A lone phenylalanine, on a loop between a helix and an exposed strand, marked the binding site of the target, a bacterial DUF1257 domain-containing protein. All structures and effects on binding described here were computed, not measured in a laboratory.

Target sequence: MSHFTSIKTQIVEKEYLKQALTHLGYSYQEGNVQIRGYAGNRTSVEIKVVTNNPSYDIGFYKVGNAYEIVADWWGIDDIQQEQFLQQLNQRYAYNAARAKLEAQGFSLVSEEVQEGERIHLVLRRIV

Starting binder: MKKIGDVSIRRTKDGSLEITLTINPNKYSPNEVLEGLDEVVEEAEKLAKKKGSKDIELTMILDGKTVKVIKKVR

Backbone model:
Amino acid sequence: MSHFTSIKTQIVEKEYLKQALTHLGYSYQEGNVQIRGYAGNRTSVEIKVVTNNPSYDIGFYKVGNAYEIVADWWGIDDIQQEQFLQQLNQRYAYNAARAKLEAQGFSLVSEEVQEGERIHLVLRRIV
Amino acid sequence: MKKIGDVSIRRTKDGSLEITLTINPNKYSPNEVLEGLDEVVEEAEKLAKKKGSKDIELTMILDGKTVKVIKKVR
Repeated sequence: MSHFTSIKTQIVEKEYLKQALTHLGYSYQEGNVQIRGYAGNRTSVEIKVVTNNPSYDIGFYKVGNAYEIVADWWGIDDIQQEQFLQQLNQRYAYNAARAKLEAQGFSLVSEEVQEGERIHLVLRRIV
Repeated sequence: MKKIGDVSIRRTKDGSLEITLTINPNKYSPNEVLEGLDEVVEEAEKLAKKKGSKDIELTMILDGKTVKVIKKVR
């Protein structure tokens, strides 16, 4: 049995996922790539995120309409699973919400990061 | 309207409709956020047209970052 685990998400749009990864400071590879785990085990994913442990990666692959996160978390000590998912969901939701509002005719007025990493989004529609 | 956070609505003396929406992403999934946002925008558009507002300014506060955008109503 591999040590890889899979976590379901509500992340649907690859572009907003990639924007979230970039914002959080992660490097990633896209395509038909393999992630690494315990004892040199490998599995195929669509997006590979490297970690500080050169033998362990985090991956994303679509199951149905949404991405799942695949990793062997035992060997990953610079990224905590729960915090990674929380930060990813926050950035993804921001990207998706902004894109949705812009598609509905809203224009960006300002964007700022406030203490506690709260996103304060001001959107304006001029009649 | 599905609650995804705190919503306040006011009309400025200049005739704009200002909406502030504060969302705690730890309480709501991405899908819940997006669905709730659709409802807030739909109600804001109805109110803006009923009141003859010139624009809608929506302030959405999501943990860690502020984005301000403007959408023309008419």

The third strand of this 74-residue minibinder paired with the target strand around Ile119 to Arg125, while its first helix covered target Ala97, Lys100, Leu101 and Phe106. Changes were carried forward only where stated.

The first mutant had proline in place of Leu34, which lay against target Ala96, Ala97 and Lys100, and tyrosine in place of Lys65, which grazed target Glu117 and Arg118. Once these were introduced, predicted binding became neither tighter nor weaker. Pro34 retained only target Lys100, and Tyr65 met target Gln86. The lost contacts may have been dispensable or offset.

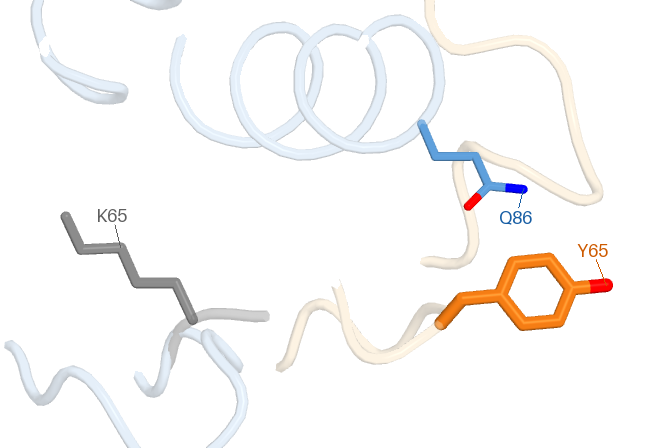
Tyrosine (orange) in place of Lys65 (gray) near target Gln86 (blue), with the old binder laid onto the new pose. These views use one predicted model apiece and draw its polar contacts as dashes; some don't hold up in repeat predictions, and the text doesn't count them.

The next mutant had threonine in place of Ile23, which lacked a steady target contact, and glutamate in place of Asp55, which touched target Ile126 and formed a salt bridge with target Arg124. Predicted affinity rose relative to the starting design, and both changes were kept. Glu55 had the same partners, but the pose shifted, bringing binder Pro25 against target Asn89 and Ala93, and binder Leu58 against target Leu101. This extra packing may have helped, though neither change could be credited alone.

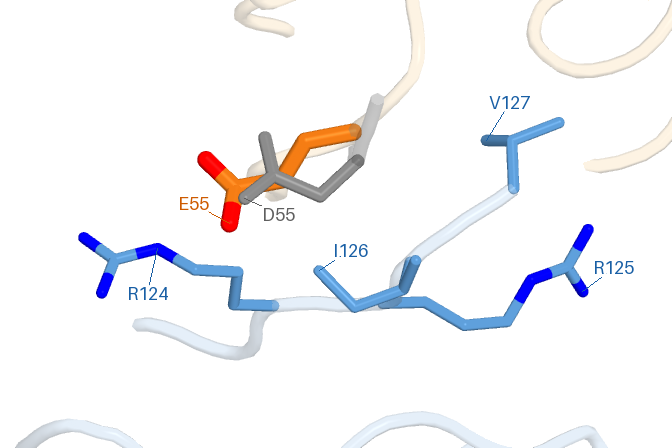
Glutamate in place of Asp55, with target Arg124 to Val127.

Serine in place of Thr66 removed a methyl group from a residue resting on target Glu82 and Gln86. Modelled engagement likely remained steady against the best design so far. Ser66 only brushed target Gln86, suggesting that the old packing contributed little.

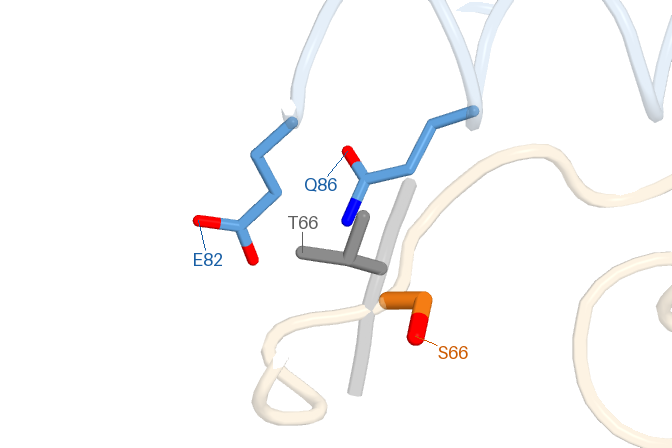
Serine in place of Thr66, with target Glu82 and Gln86.

Isoleucine in place of Gly64 added a side chain to a loop residue whose backbone hydrogen-bonded to target Gln86 and Glu117. This mutant was predicted to be a stronger binder than the best design so far, and was kept. Ile64 preserved the backbone bond to target Glu117 and nestled against that residue and target Gln86 and Gln90, probably covering surface that glycine could not reach.

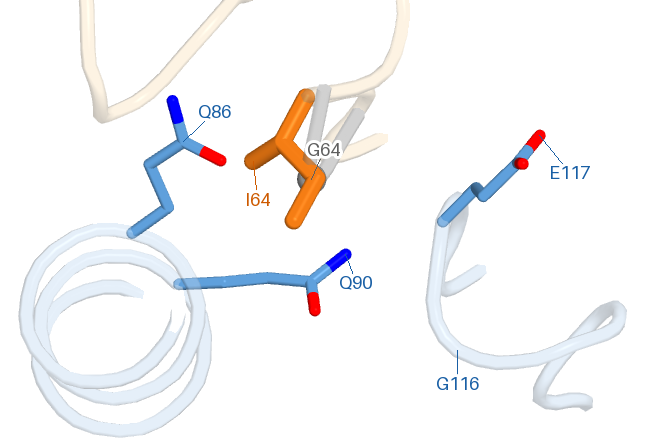
Isoleucine in place of Gly64, with target Gln86, Gln90, Gly116 and Glu117.

Lysine in place of Leu58 altered a strand residue that touched target Leu101 and paired with the backbone of target Leu123. In the prediction, this looked like a far worse binder than the best design so far. The pose was different, and Lys58 held no steady target contact. Burying a charge in this hydrophobic patch was probably too costly.

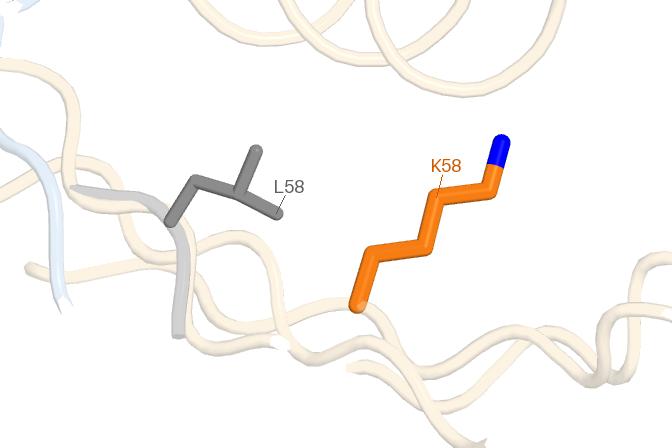
Lysine in place of Leu58, with the old binder laid onto the new pose.

Lysine in place of Asn31, in the first helix, came with glutamate in place of Lys68, in a loop. Neither old residue consistently touched the target at this stage. Once these were introduced, the design became a tighter binder in the model, and both were retained. The new residues also lacked steady contacts, leaving the gain unexplained.

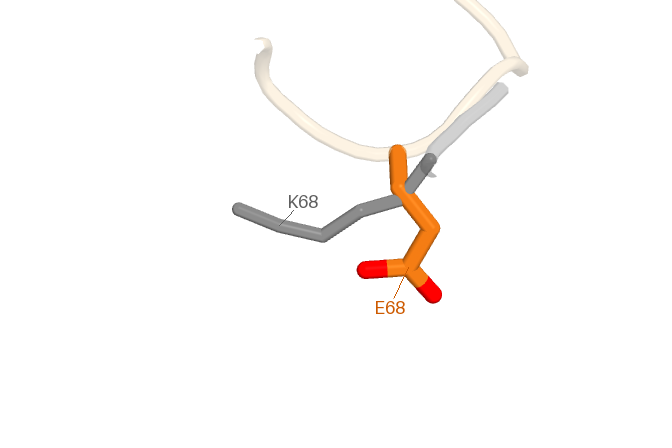
Glutamate in place of binder Lys68.

Threonine in place of Ile64 put a smaller, polar residue where isoleucine met target Gln86, Gln90 and Glu117. Computed affinity stayed level with the best design so far. Thr64 leaned only on target Gln90, so a branched side chain reaching that residue may have sufficed.

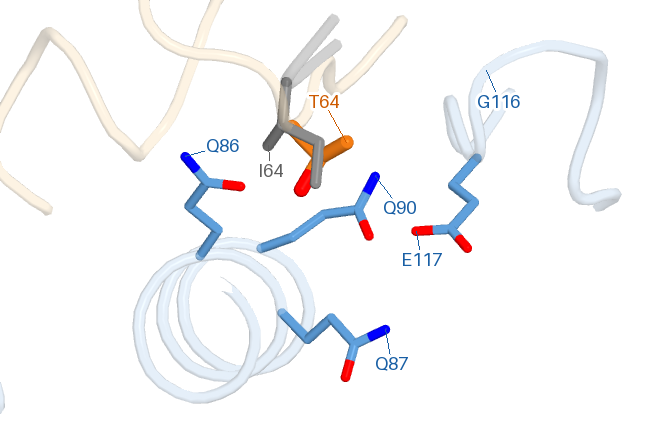
Threonine in place of Ile64, with target Gln86, Gln90 and Glu117.

Another mutant had phenylalanine in place of Leu58, which contacted target Leu101, and leucine in place of Ile61, which contacted target Arg118 and His120. Its predicted engagement likely held steady. Phe58 met target Phe106 instead and maintained the strand pairing, while Leu61 had the same partners as isoleucine. Both positions appeared to tolerate another hydrophobic shape.

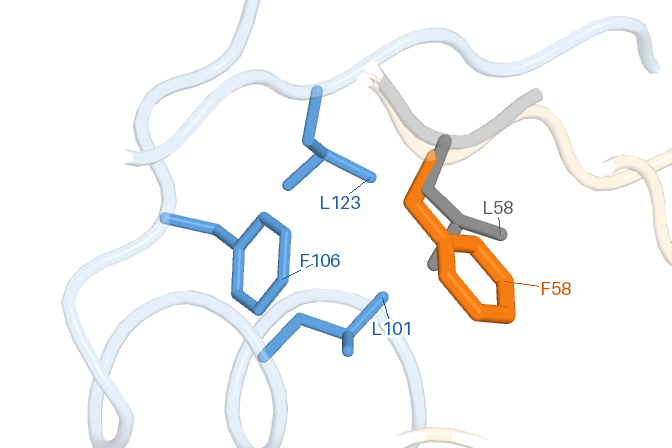
Phenylalanine in place of Leu58, with target Leu101, Phe106 and Leu123.

Methionine in place of Lys54 removed a charge from a loop residue hydrogen-bonded to target Val127. In predicted binding, this mutant was no different from the best design so far. The bond survived, presumably because it joined backbone atoms and needed no particular side chain.

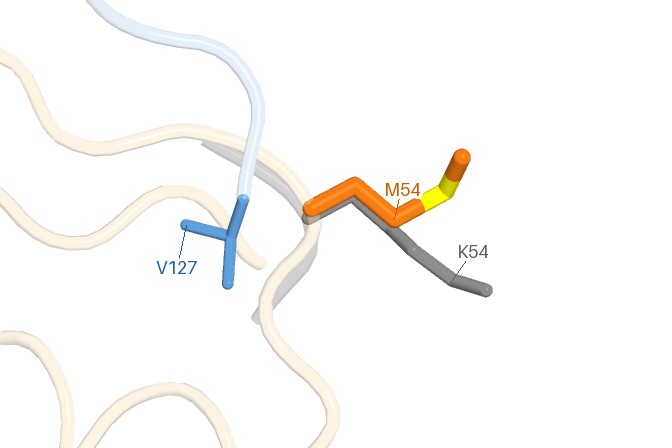
Methionine in place of Lys54, with target Val127.

Aspartate in place of Glu55, which lay against target Arg124, restored the original residue. The modelled mutant looked like neither a better nor a worse binder than the best design so far. Asp55 formed a salt bridge with that arginine. Either acid seemed adequate, hinting that the earlier gain owed more to binder Thr23.

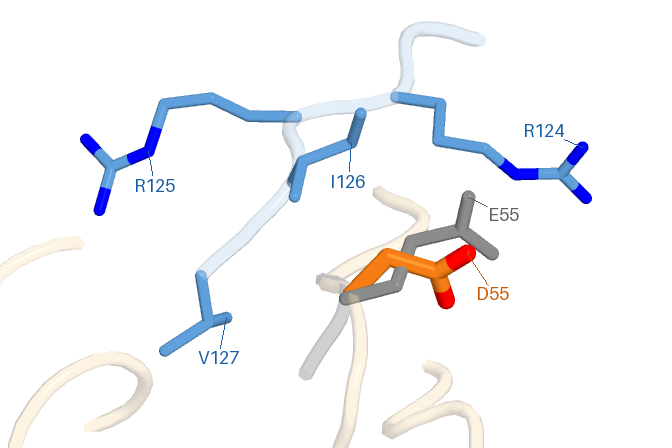
Aspartate in place of Glu55, with target Arg124 to Val127.

Phenylalanine in place of Thr59 enlarged a strand residue touching target Val122. With the ring introduced, computed binding became neither tighter nor weaker. Phe59 touched the same valine, and its extra bulk apparently found no further partner.

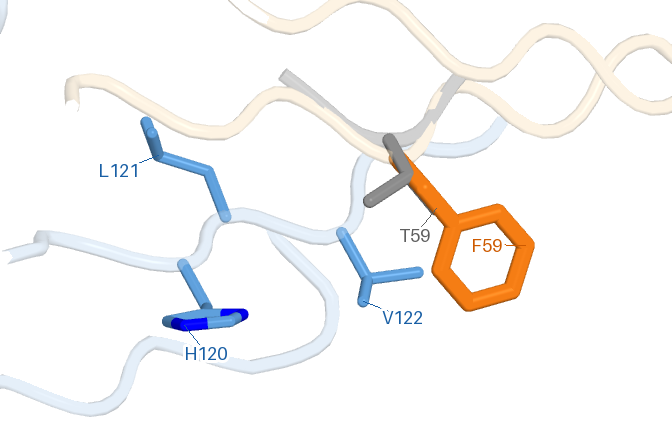
Phenylalanine in place of Thr59, with target His120, Leu121 and Val122.

Aspartate in place of Leu34, which covered target Ala96, Ala97 and Lys100, was combined with valine in place of Lys54, the backbone partner of target Val127. Expected affinity stayed level with the best design so far. Val54 preserved the backbone bond. Asp34 lost the alanines but formed a salt bridge with target Lys100, which may have compensated.

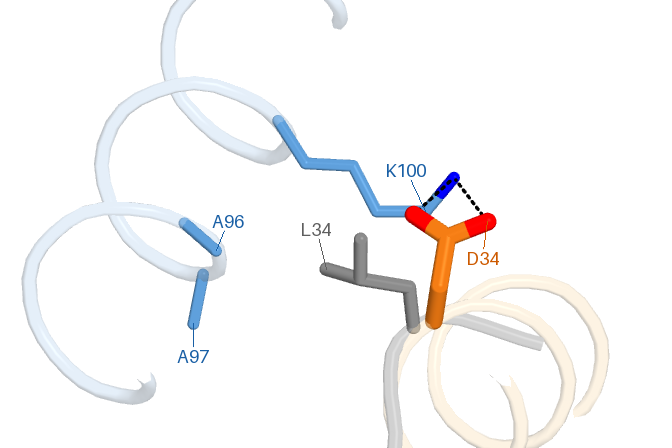
Aspartate in place of Leu34, with target Ala96, Ala97 and Lys100.

Isoleucine in place of Leu58 reshaped the side chain adjoining target Leu101. Engagement in the model likely remained steady. Like phenylalanine, Ile58 met target Phe106 and stayed paired with target Leu123, suggesting that hydrophobic character mattered more here than exact shape.

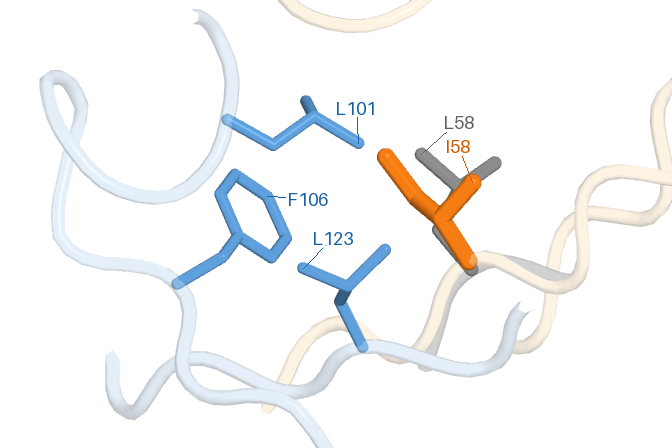
Isoleucine in place of Leu58, with target Leu101, Phe106 and Leu123.

Methionine in place of Thr59 put a flexible chain where threonine met target Val122. This mutant was computed to bind no differently from the best design so far. Met59 again reached only that valine, consistent with an undemanding position.

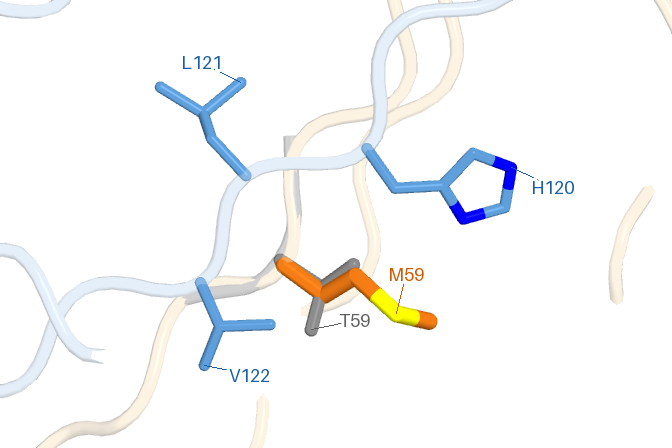
Methionine in place of Thr59, with target His120, Leu121 and Val122.

Glutamine in place of Asn26 came with glutamate in place of Lys65, both in loops. Asn26 had touched target Gln86 and hydrogen-bonded to target Asn89, while Lys65 had rested on target Gly116, near the like charge of target Arg118. As predicted by the model, this looked like a worse binder than the best design so far. Gln26 still met target Gln86 but lost the hydrogen bond, and Glu65 merely skimmed that same target residue. The lost contacts may have outweighed any relief of charge repulsion, although the two changes could not be separated.

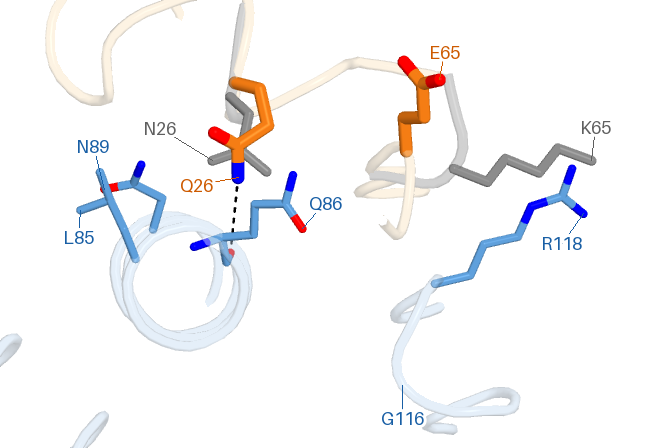
Glutamine in place of Asn26 and glutamate in place of Lys65, with target Gln86, Asn89, Gly116 and Arg118.

Serine in place of Pro25, a loop residue against target Gln90, was paired with histidine in place of Asp38, a helix residue that formed a salt bridge with target Lys100 and a hydrogen bond with target Gln104. Once both were introduced, predicted binding became far weaker. Ser25 still touched target Gln90 and His38 target Lys100, but the salt bridge and hydrogen bond vanished, as did the bond from binder Asn26 to target Asn89. Loss of the negative charge, a loop loosened without proline, or both could have been responsible.

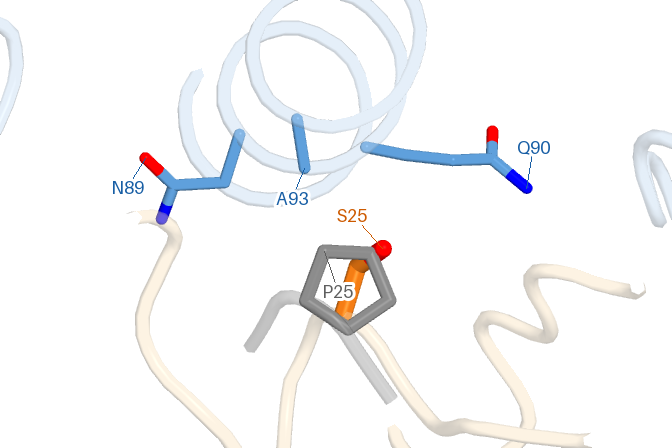
Serine in place of Pro25, with target Asn89, Gln90 and Ala93.

The best design overall carried Thr23, Lys31, Glu55, Ile64 and Glu68. It was predicted to bind far better than the starting design, and its interface was modelled with confidence.

Final binder: MKKIGDVSIRRTKDGSLEITLTTNPNKYSPKEVLEGLDEVVEEAEKLAKKKGSKEIELTMILDIKTVEVIKKVR

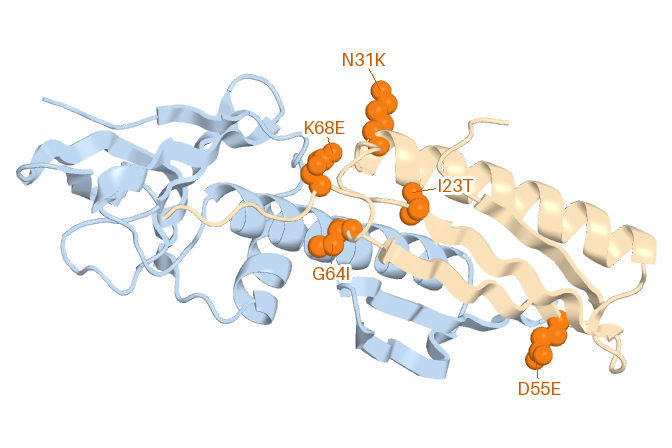
The final complex, with the target pale blue, the binder pale orange and the side chains that differ from the start as orange spheres.

Overall, the predictions favored a binder strand, around positions 54 to 62, paired with the target's exposed strand, and a helix alongside it. Hydrophobic binder residues Leu37, Val41, Ile56, Leu58 and Met60 covered target Ala97, Leu101, Phe106 and Leu121. Of these, only position 58 was varied, and it accepted leucine, isoleucine or phenylalanine. Binder position 64 favored a side chain reaching target Gln90, either isoleucine or threonine, over glycine. Either acid served at binder position 55, and positions 34, 54 and 59 were permissive.

Around this core, the predictions favored keeping binder Asp38 beside target Lys100 and Gln104, Pro25 and Asn26 against the target helix, and Lys65 by target Gly116, although the evidence for each came from paired changes. They argued against disturbing those contacts, and against placing lysine in the hydrophobic patch at binder position 58.